# Designing a minibinder against a DUF2513 protein

The target is a DUF2513 domain-containing protein from Bacillaceae.

Target sequence: MKRDMDLIRRIMLEVESMEDTTRLYNVSFDDVPKELVNYHVKLLIDAGLVEGQCLYGTQYSVKSLTWNGHEFLDNAKNPSVWSKTKSFVAEKGGSASMSIMMELVKQFALKQFELE

Starting binder sequence: QPFGLVRRFARRLAGFTEEEKRRQLREAERREEELERQMARVDASDEARMIRLIRAYGRADLRAAYLERVLA

All structures and binding outcomes here come from prediction, and none has been measured.

## 1. P2E/R69Y

Can the P2E/R69Y design out-bind the starting binder, the first parent sequence, in prediction?

Result: No, it falls short. Binder P2, in the N-terminal loop, only grazes target E114, and glutamate finds no steady partner. In the binder's third helix, R69 rests against target L115 and hydrogen-bonds to its backbone. Tyrosine does neither, and binder Y66 also leaves L115, so that end probably loosens.

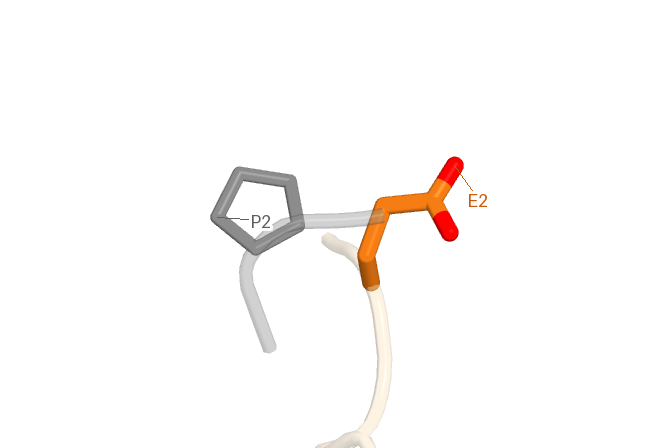
P2E, with the old binder laid onto the new pose, the old side chain gray and the new orange; target residues, blue in these close-ups, are too distant to appear. Only one of the repeated predictions is pictured each time, with dashes for its possible hydrogen bonds; the text counts only contacts that most of the models share.

## 2. E47Q/R69Y

Is E47Q/R69Y tolerated without loss of predicted affinity?

Result: No, much is lost. Binder E47, early in helix 3, hydrogen-bonds to target S97, and glutamine keeps that bond while adding target S99. Binder positions 66 and 69 again lose L115, although the contacts do not explain why this drop is larger.

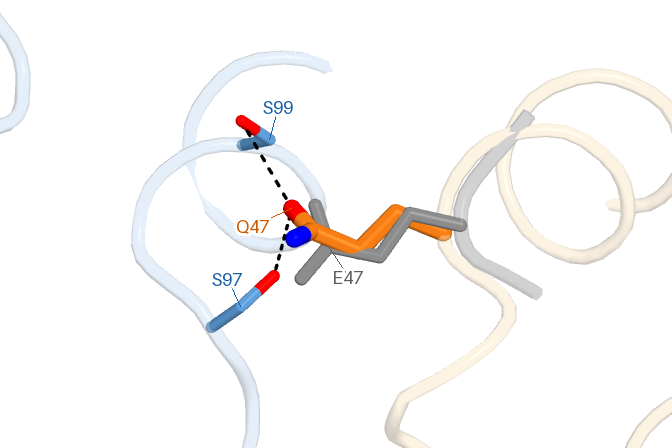
E47Q beside target S97 and S99.

## 3. L5W/E47R

Is predicted binding preserved in L5W/E47R?

Result: No, it is greatly reduced. Binder G4, L5 and V6, at the start of helix 1, make backbone hydrogen bonds to target E114. These all disappear, perhaps because bulky tryptophan displaces the segment. Binder R47 still touches target S97 but forms no hydrogen bond.

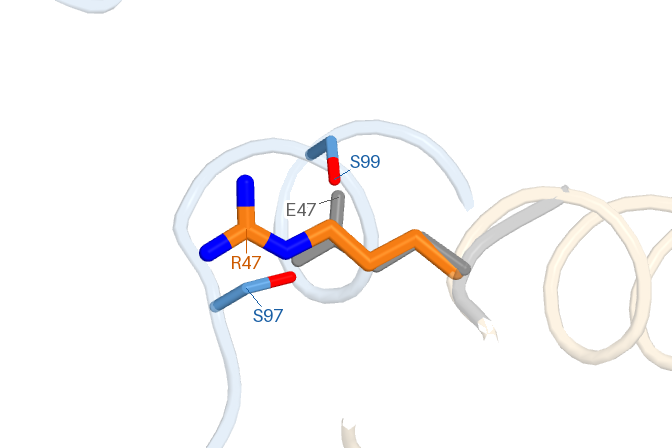
E47R beside target S97 and S99.

## 4. I54Q/G58A

Should I54Q/G58A be avoided?

Result: Yes, predicted binding drops. Binder I54, midway along helix 3, nestles against target I100, E103 and L104. Polar glutamine, probably ill suited to this largely hydrophobic patch, touches target F88 instead. Binder A58 gains packing with target Q107, but binder M39, I51 and D61 lose packing.

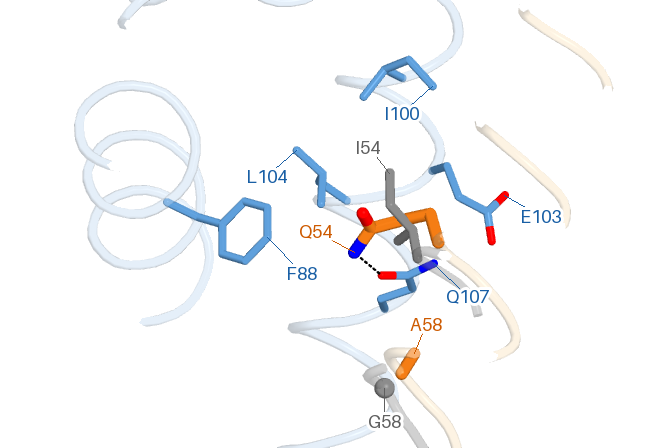
I54Q/G58A among target F88, I100, E103, L104 and Q107.

## 5. E47F/L62K

A colleague expects E47F/L62K to bind more poorly than the parent sequence. Do the predictions agree?

Result: Yes, it fares far worse, with no reliable bound arrangement. Phenylalanine cannot supply the side-chain hydrogen bond to target S97. Binder L62, in helix 3, lies against target K111, E114 and L115, so lysine might suffer from the like charge of K111.

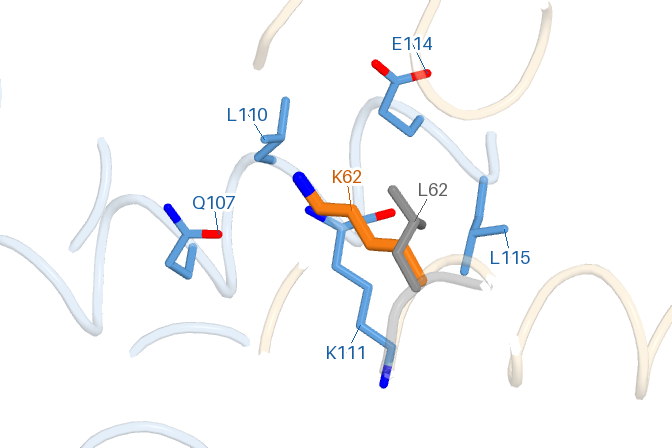
L62K laid onto the earlier pose, near target L110, K111, E114 and L115.

## 6. G4L/I54W

Can G4L/I54W out-bind the parent sequence in prediction?

Result: No, it falls far short, and its placement is uncertain. Leucine may disturb the loop where binder G4 bonds to target E114, and tryptophan may be too large for the site beside target I100 and L104.

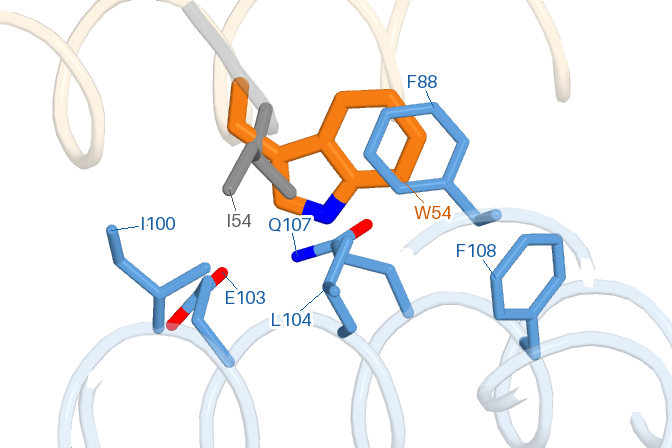
I54W among target F88, I100, E103, L104 and F108.

## 7. R55N/R69Y

Is R55N/R69Y tolerated without loss of predicted affinity?

Result: No, affinity is lost. Binder R55, in helix 3, forms a salt bridge with target E103, though it sits near positively charged target K106. Neutral asparagine escapes that repulsion but offers E103 only a hydrogen bond. Binder Y69 once more misses L115, so either change could be responsible.

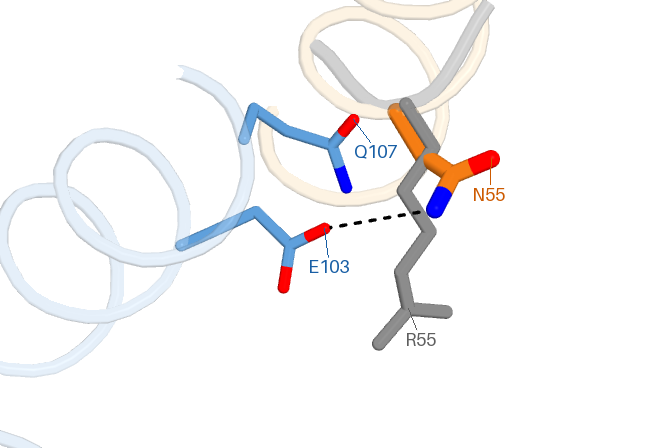
R55N beside target E103 and Q107.

## 8. R55K/D61E

Is predicted binding preserved in R55K/D61E?

Result: No, it is reduced. Binder K55 touches target E103 without the salt bridge, suggesting that arginine's reach matters. Further along helix 3, glutamate keeps D61's salt bridge to target K111. Binder G4 also loses its bond to E114, and I54 loses target I100.

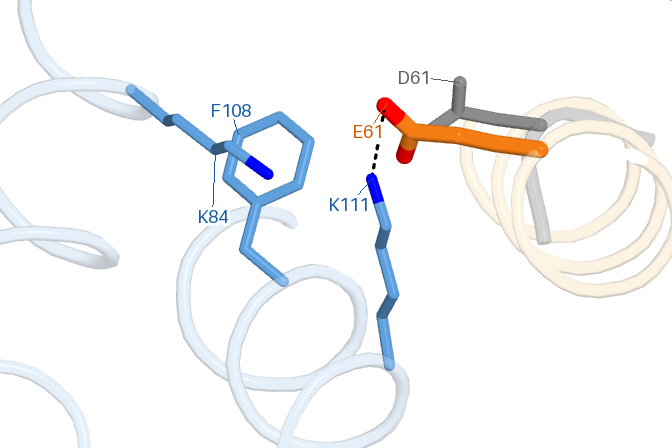
D61E near target K84, F108 and K111.

## 9. E47D/R69K

Should E47D/R69K be avoided?

Result: No, it boosts predicted binding and becomes the parent sequence. The shorter binder D47 hydrogen-bonds to target S97 and S99 and meets I100, plausibly a snugger fit. Binder K69 retains the bond to the L115 backbone, although packing there from positions 66 and 69 fades.

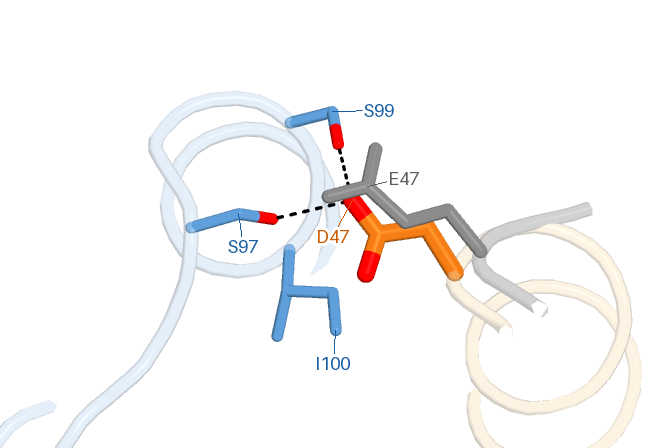
E47D beside target S97, S99 and I100.

## 10. Q1S/I51M/K69R

Would the predictions back a colleague who thinks Q1S/I51M/K69R binds more poorly than the parent sequence?

Result: Yes, by a wide margin. Binder position 1 has no steady contact either way, and R69 keeps the L115 bond. In helix 3, flexible M51 trades target S99 for I100 while keeping E103. Binder G4 loses its E114 bond, but these shifts hardly explain so large a drop.

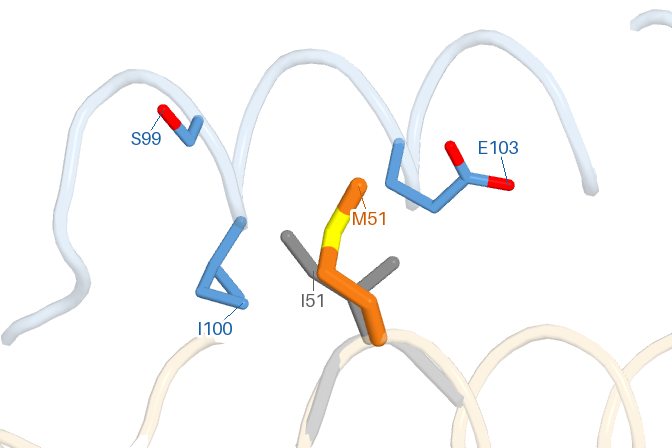
I51M beside target S99, I100 and E103.

## 11. L5I/A65W/Y66Q

Can L5I/A65W/Y66Q out-bind the parent sequence in prediction?

Result: No, it falls well short. Late in helix 3, tryptophan presses against target K111 and E114 where alanine had little contact, and Q66 gives up a light touch on L115. Binder I5 has no steady contact, and G4 and V6 lose their E114 bonds, possibly through crowding by W65.

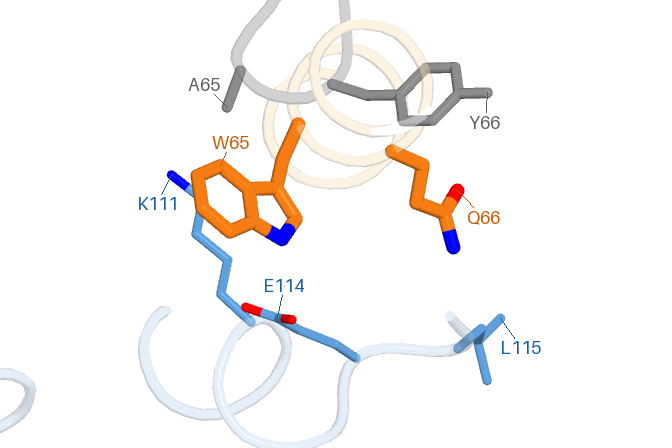
A65W/Y66Q near target K111, E114 and L115.

## 12. A44G/A48R/Y57W

Is A44G/A48R/Y57W tolerated without loss of predicted affinity?

Result: Yes, affinity even improves, and this becomes the parent sequence. Binder position 44, in a loop, and 48, in helix 3, make no steady contact before or after. Y57, also in helix 3, meets only target F88, whereas the broader tryptophan spans F88 and F108, a likely source of the gain.

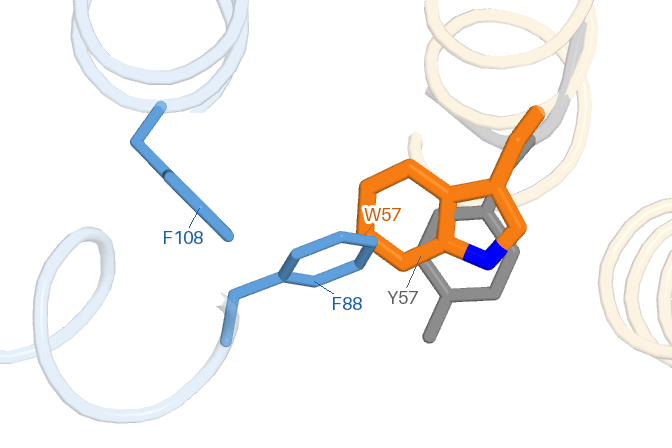
Y57W beside target F88 and F108.

## 13. M39I/I54Q/L62V

Is predicted binding preserved in M39I/I54Q/L62V?

Result: No, it is sharply reduced. In binder helix 2, the shorter I39 loses methionine's contact with target F88. Binder Q54 keeps target L104 and gains a backbone hydrogen bond with Q107, but abandons I100 and E103. Binder V62 retains only K111. Thinner packing at all three sites may contribute.

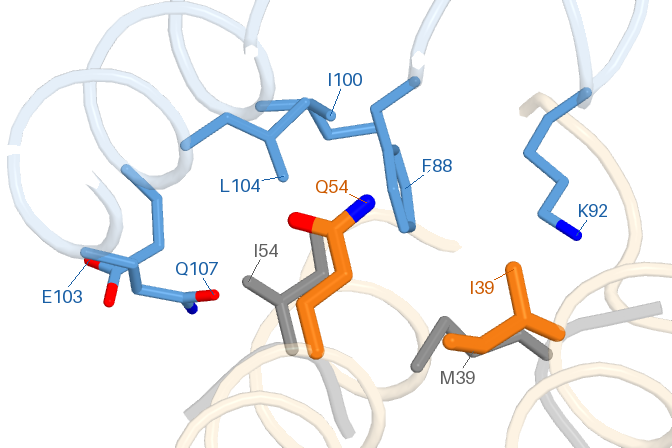
M39I and I54Q near target F88, I100, E103, L104 and Q107.

## 14. D47E/W57Y

Should D47E/W57Y be avoided?

Result: Yes, predicted binding drops. Both changes restore starting residues. Binder E47 keeps the bond to target S97 but loses I100, while Y57 keeps F88 but loses F108. Either missing hydrophobic contact could matter.

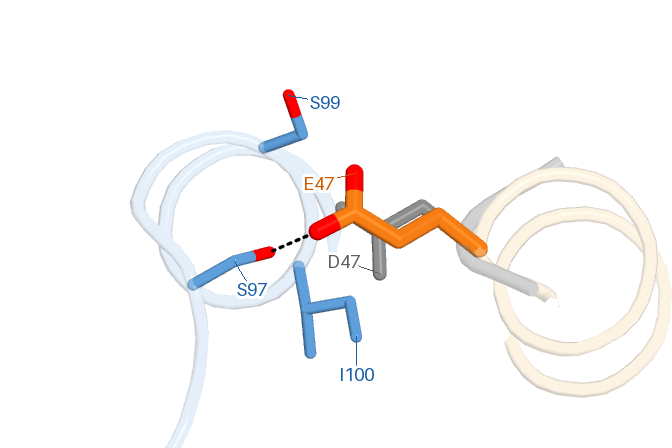
D47E beside target S97, S99 and I100.

## 15. E36D/I54Y

My colleague suspects E36D/I54Y binds more poorly than the parent sequence. Is that the prediction?

Result: Yes, far more poorly. In binder helix 2, D36 turns a glancing contact with target K92 into a salt bridge. Binder Y54 keeps E103 and L104 and reaches F88 and Q107, but leaves I100. As with tryptophan, a large ring probably fits this site badly.

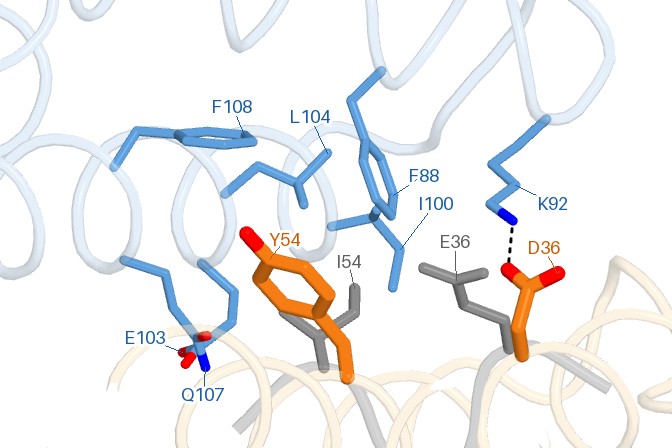
E36D/I54Y near target F88, K92, I100, E103, L104 and Q107.

## 16. L5H/Q24E/D47E

Can L5H/Q24E/D47E out-bind the parent sequence in prediction?

Result: No, it roughly ties, and the parent stays. Binder H5 keeps the backbone bond to target E114, and position 24, in helix 2, has no steady contact either way. Binder E47 again holds S97 without I100, which suggests that W57Y was the costlier change in design 14.

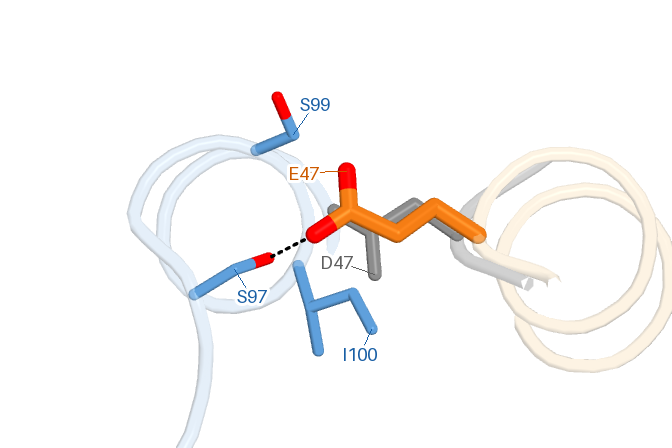
D47E near target S97, S99 and I100.

## 17. D47Q/Y66F

Is D47Q/Y66F tolerated without loss of predicted affinity?

Result: Yes, affinity is about unchanged, and the parent stays. Binder Q47 keeps the bond to target S97 but loses I100, while F66 sits more firmly against target L115 than tyrosine does. These effects may offset each other, but a negative charge at 47 appears optional.

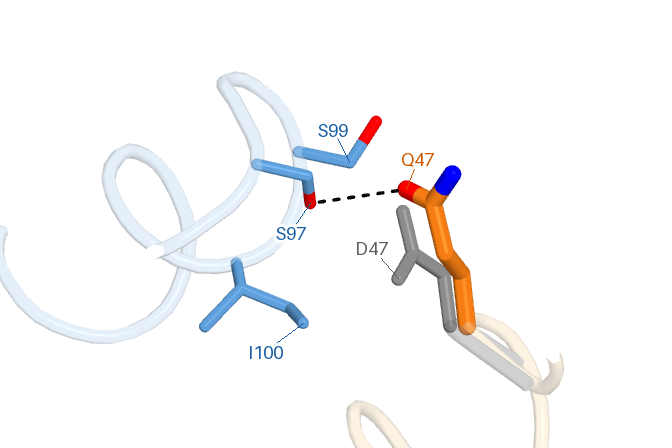
D47Q beside target S97, S99 and I100.

## 18. Q1S/L62I

Is predicted binding preserved in Q1S/L62I?

Result: Preserved and improved, so this becomes the parent sequence. Binder S1, like glutamine, has no steady contact. Binder I62 keeps target K111 and exchanges E114 and L115 for L110, which binder F3 now meets too. This hydrophobic cluster plausibly accounts for the gain, though neither change is tested alone.

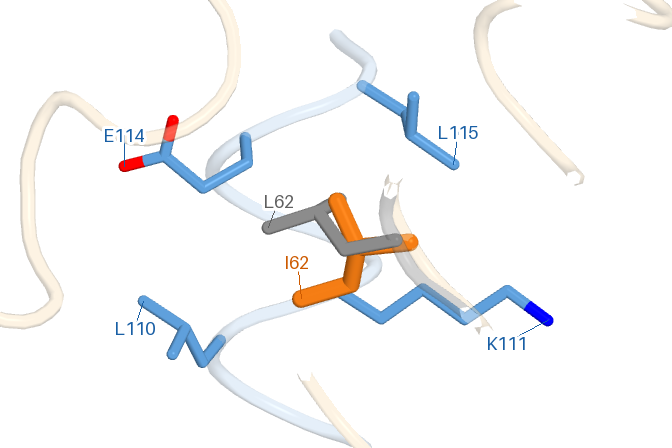
L62I among target L110, K111, E114 and L115.

## 19. P2L/I54V

Should P2L/I54V be avoided?

Result: Yes, predicted binding drops, and the parent stays. Binder L2 touches target L110 as proline does. The smaller V54 keeps target E103 and L104 but seems too short for I100, and binder L5 loses its backbone bond to E114.

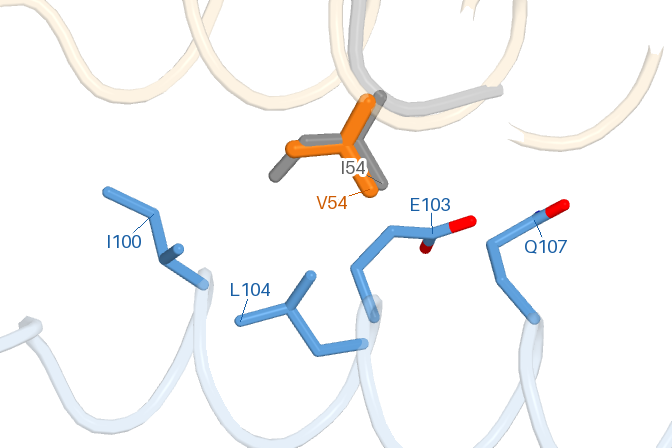
I54V near target I100, E103, L104 and Q107.

## What this target wants from a binder

Design 18 is the best overall, carrying Q1S/A44G/E47D/A48R/Y57W/L62I/R69K. It is predicted to bind far better than the starting binder, with a confidently modelled interface.

Final binder sequence: SPFGLVRRFARRLAGFTEEEKRRQLREAERREEELERQMARVDGSDDRRMIRLIRAWGRADIRAAYLEKVLA

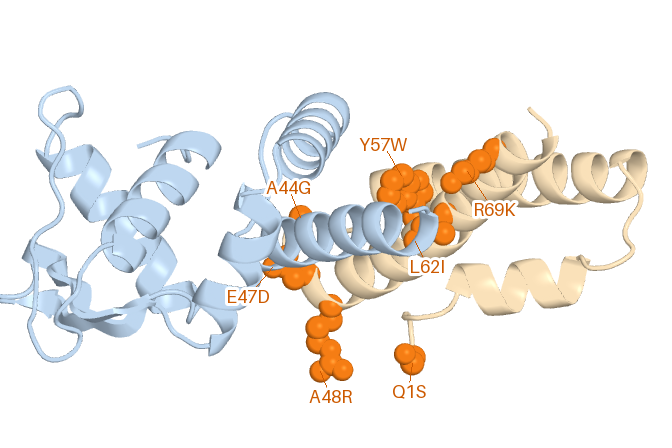
The final complex, with the target pale blue, the binder pale orange and side chains that differ from the start as orange spheres.

The predictions favor a hydrophobic face on binder helix 3. Isoleucine at 54 meets target I100 and L104, with M50 and I51 also covering I100. Tryptophan at 57 spans target F88 and F108, helped at F88 by M39 from helix 2. Isoleucine at 62 joins binder P2 and F3 around target L110.

Around this face, they favor well-placed polar contacts: the backbone of binder residues 4 to 6 with target E114, R55 with target E103, and an acid at 61 with target K111. Binder position 47 suits aspartate, glutamate or glutamine bonding to target S97, and 69 suits lysine or arginine bonding to the target L115 backbone.

They disfavor polar, aromatic or smaller replacements for binder I54, tyrosine at 69, phenylalanine or arginine at 47, and added bulk that may pry the N-terminal segment from target E114. Because every design combines changes, these single-position preferences remain inferences.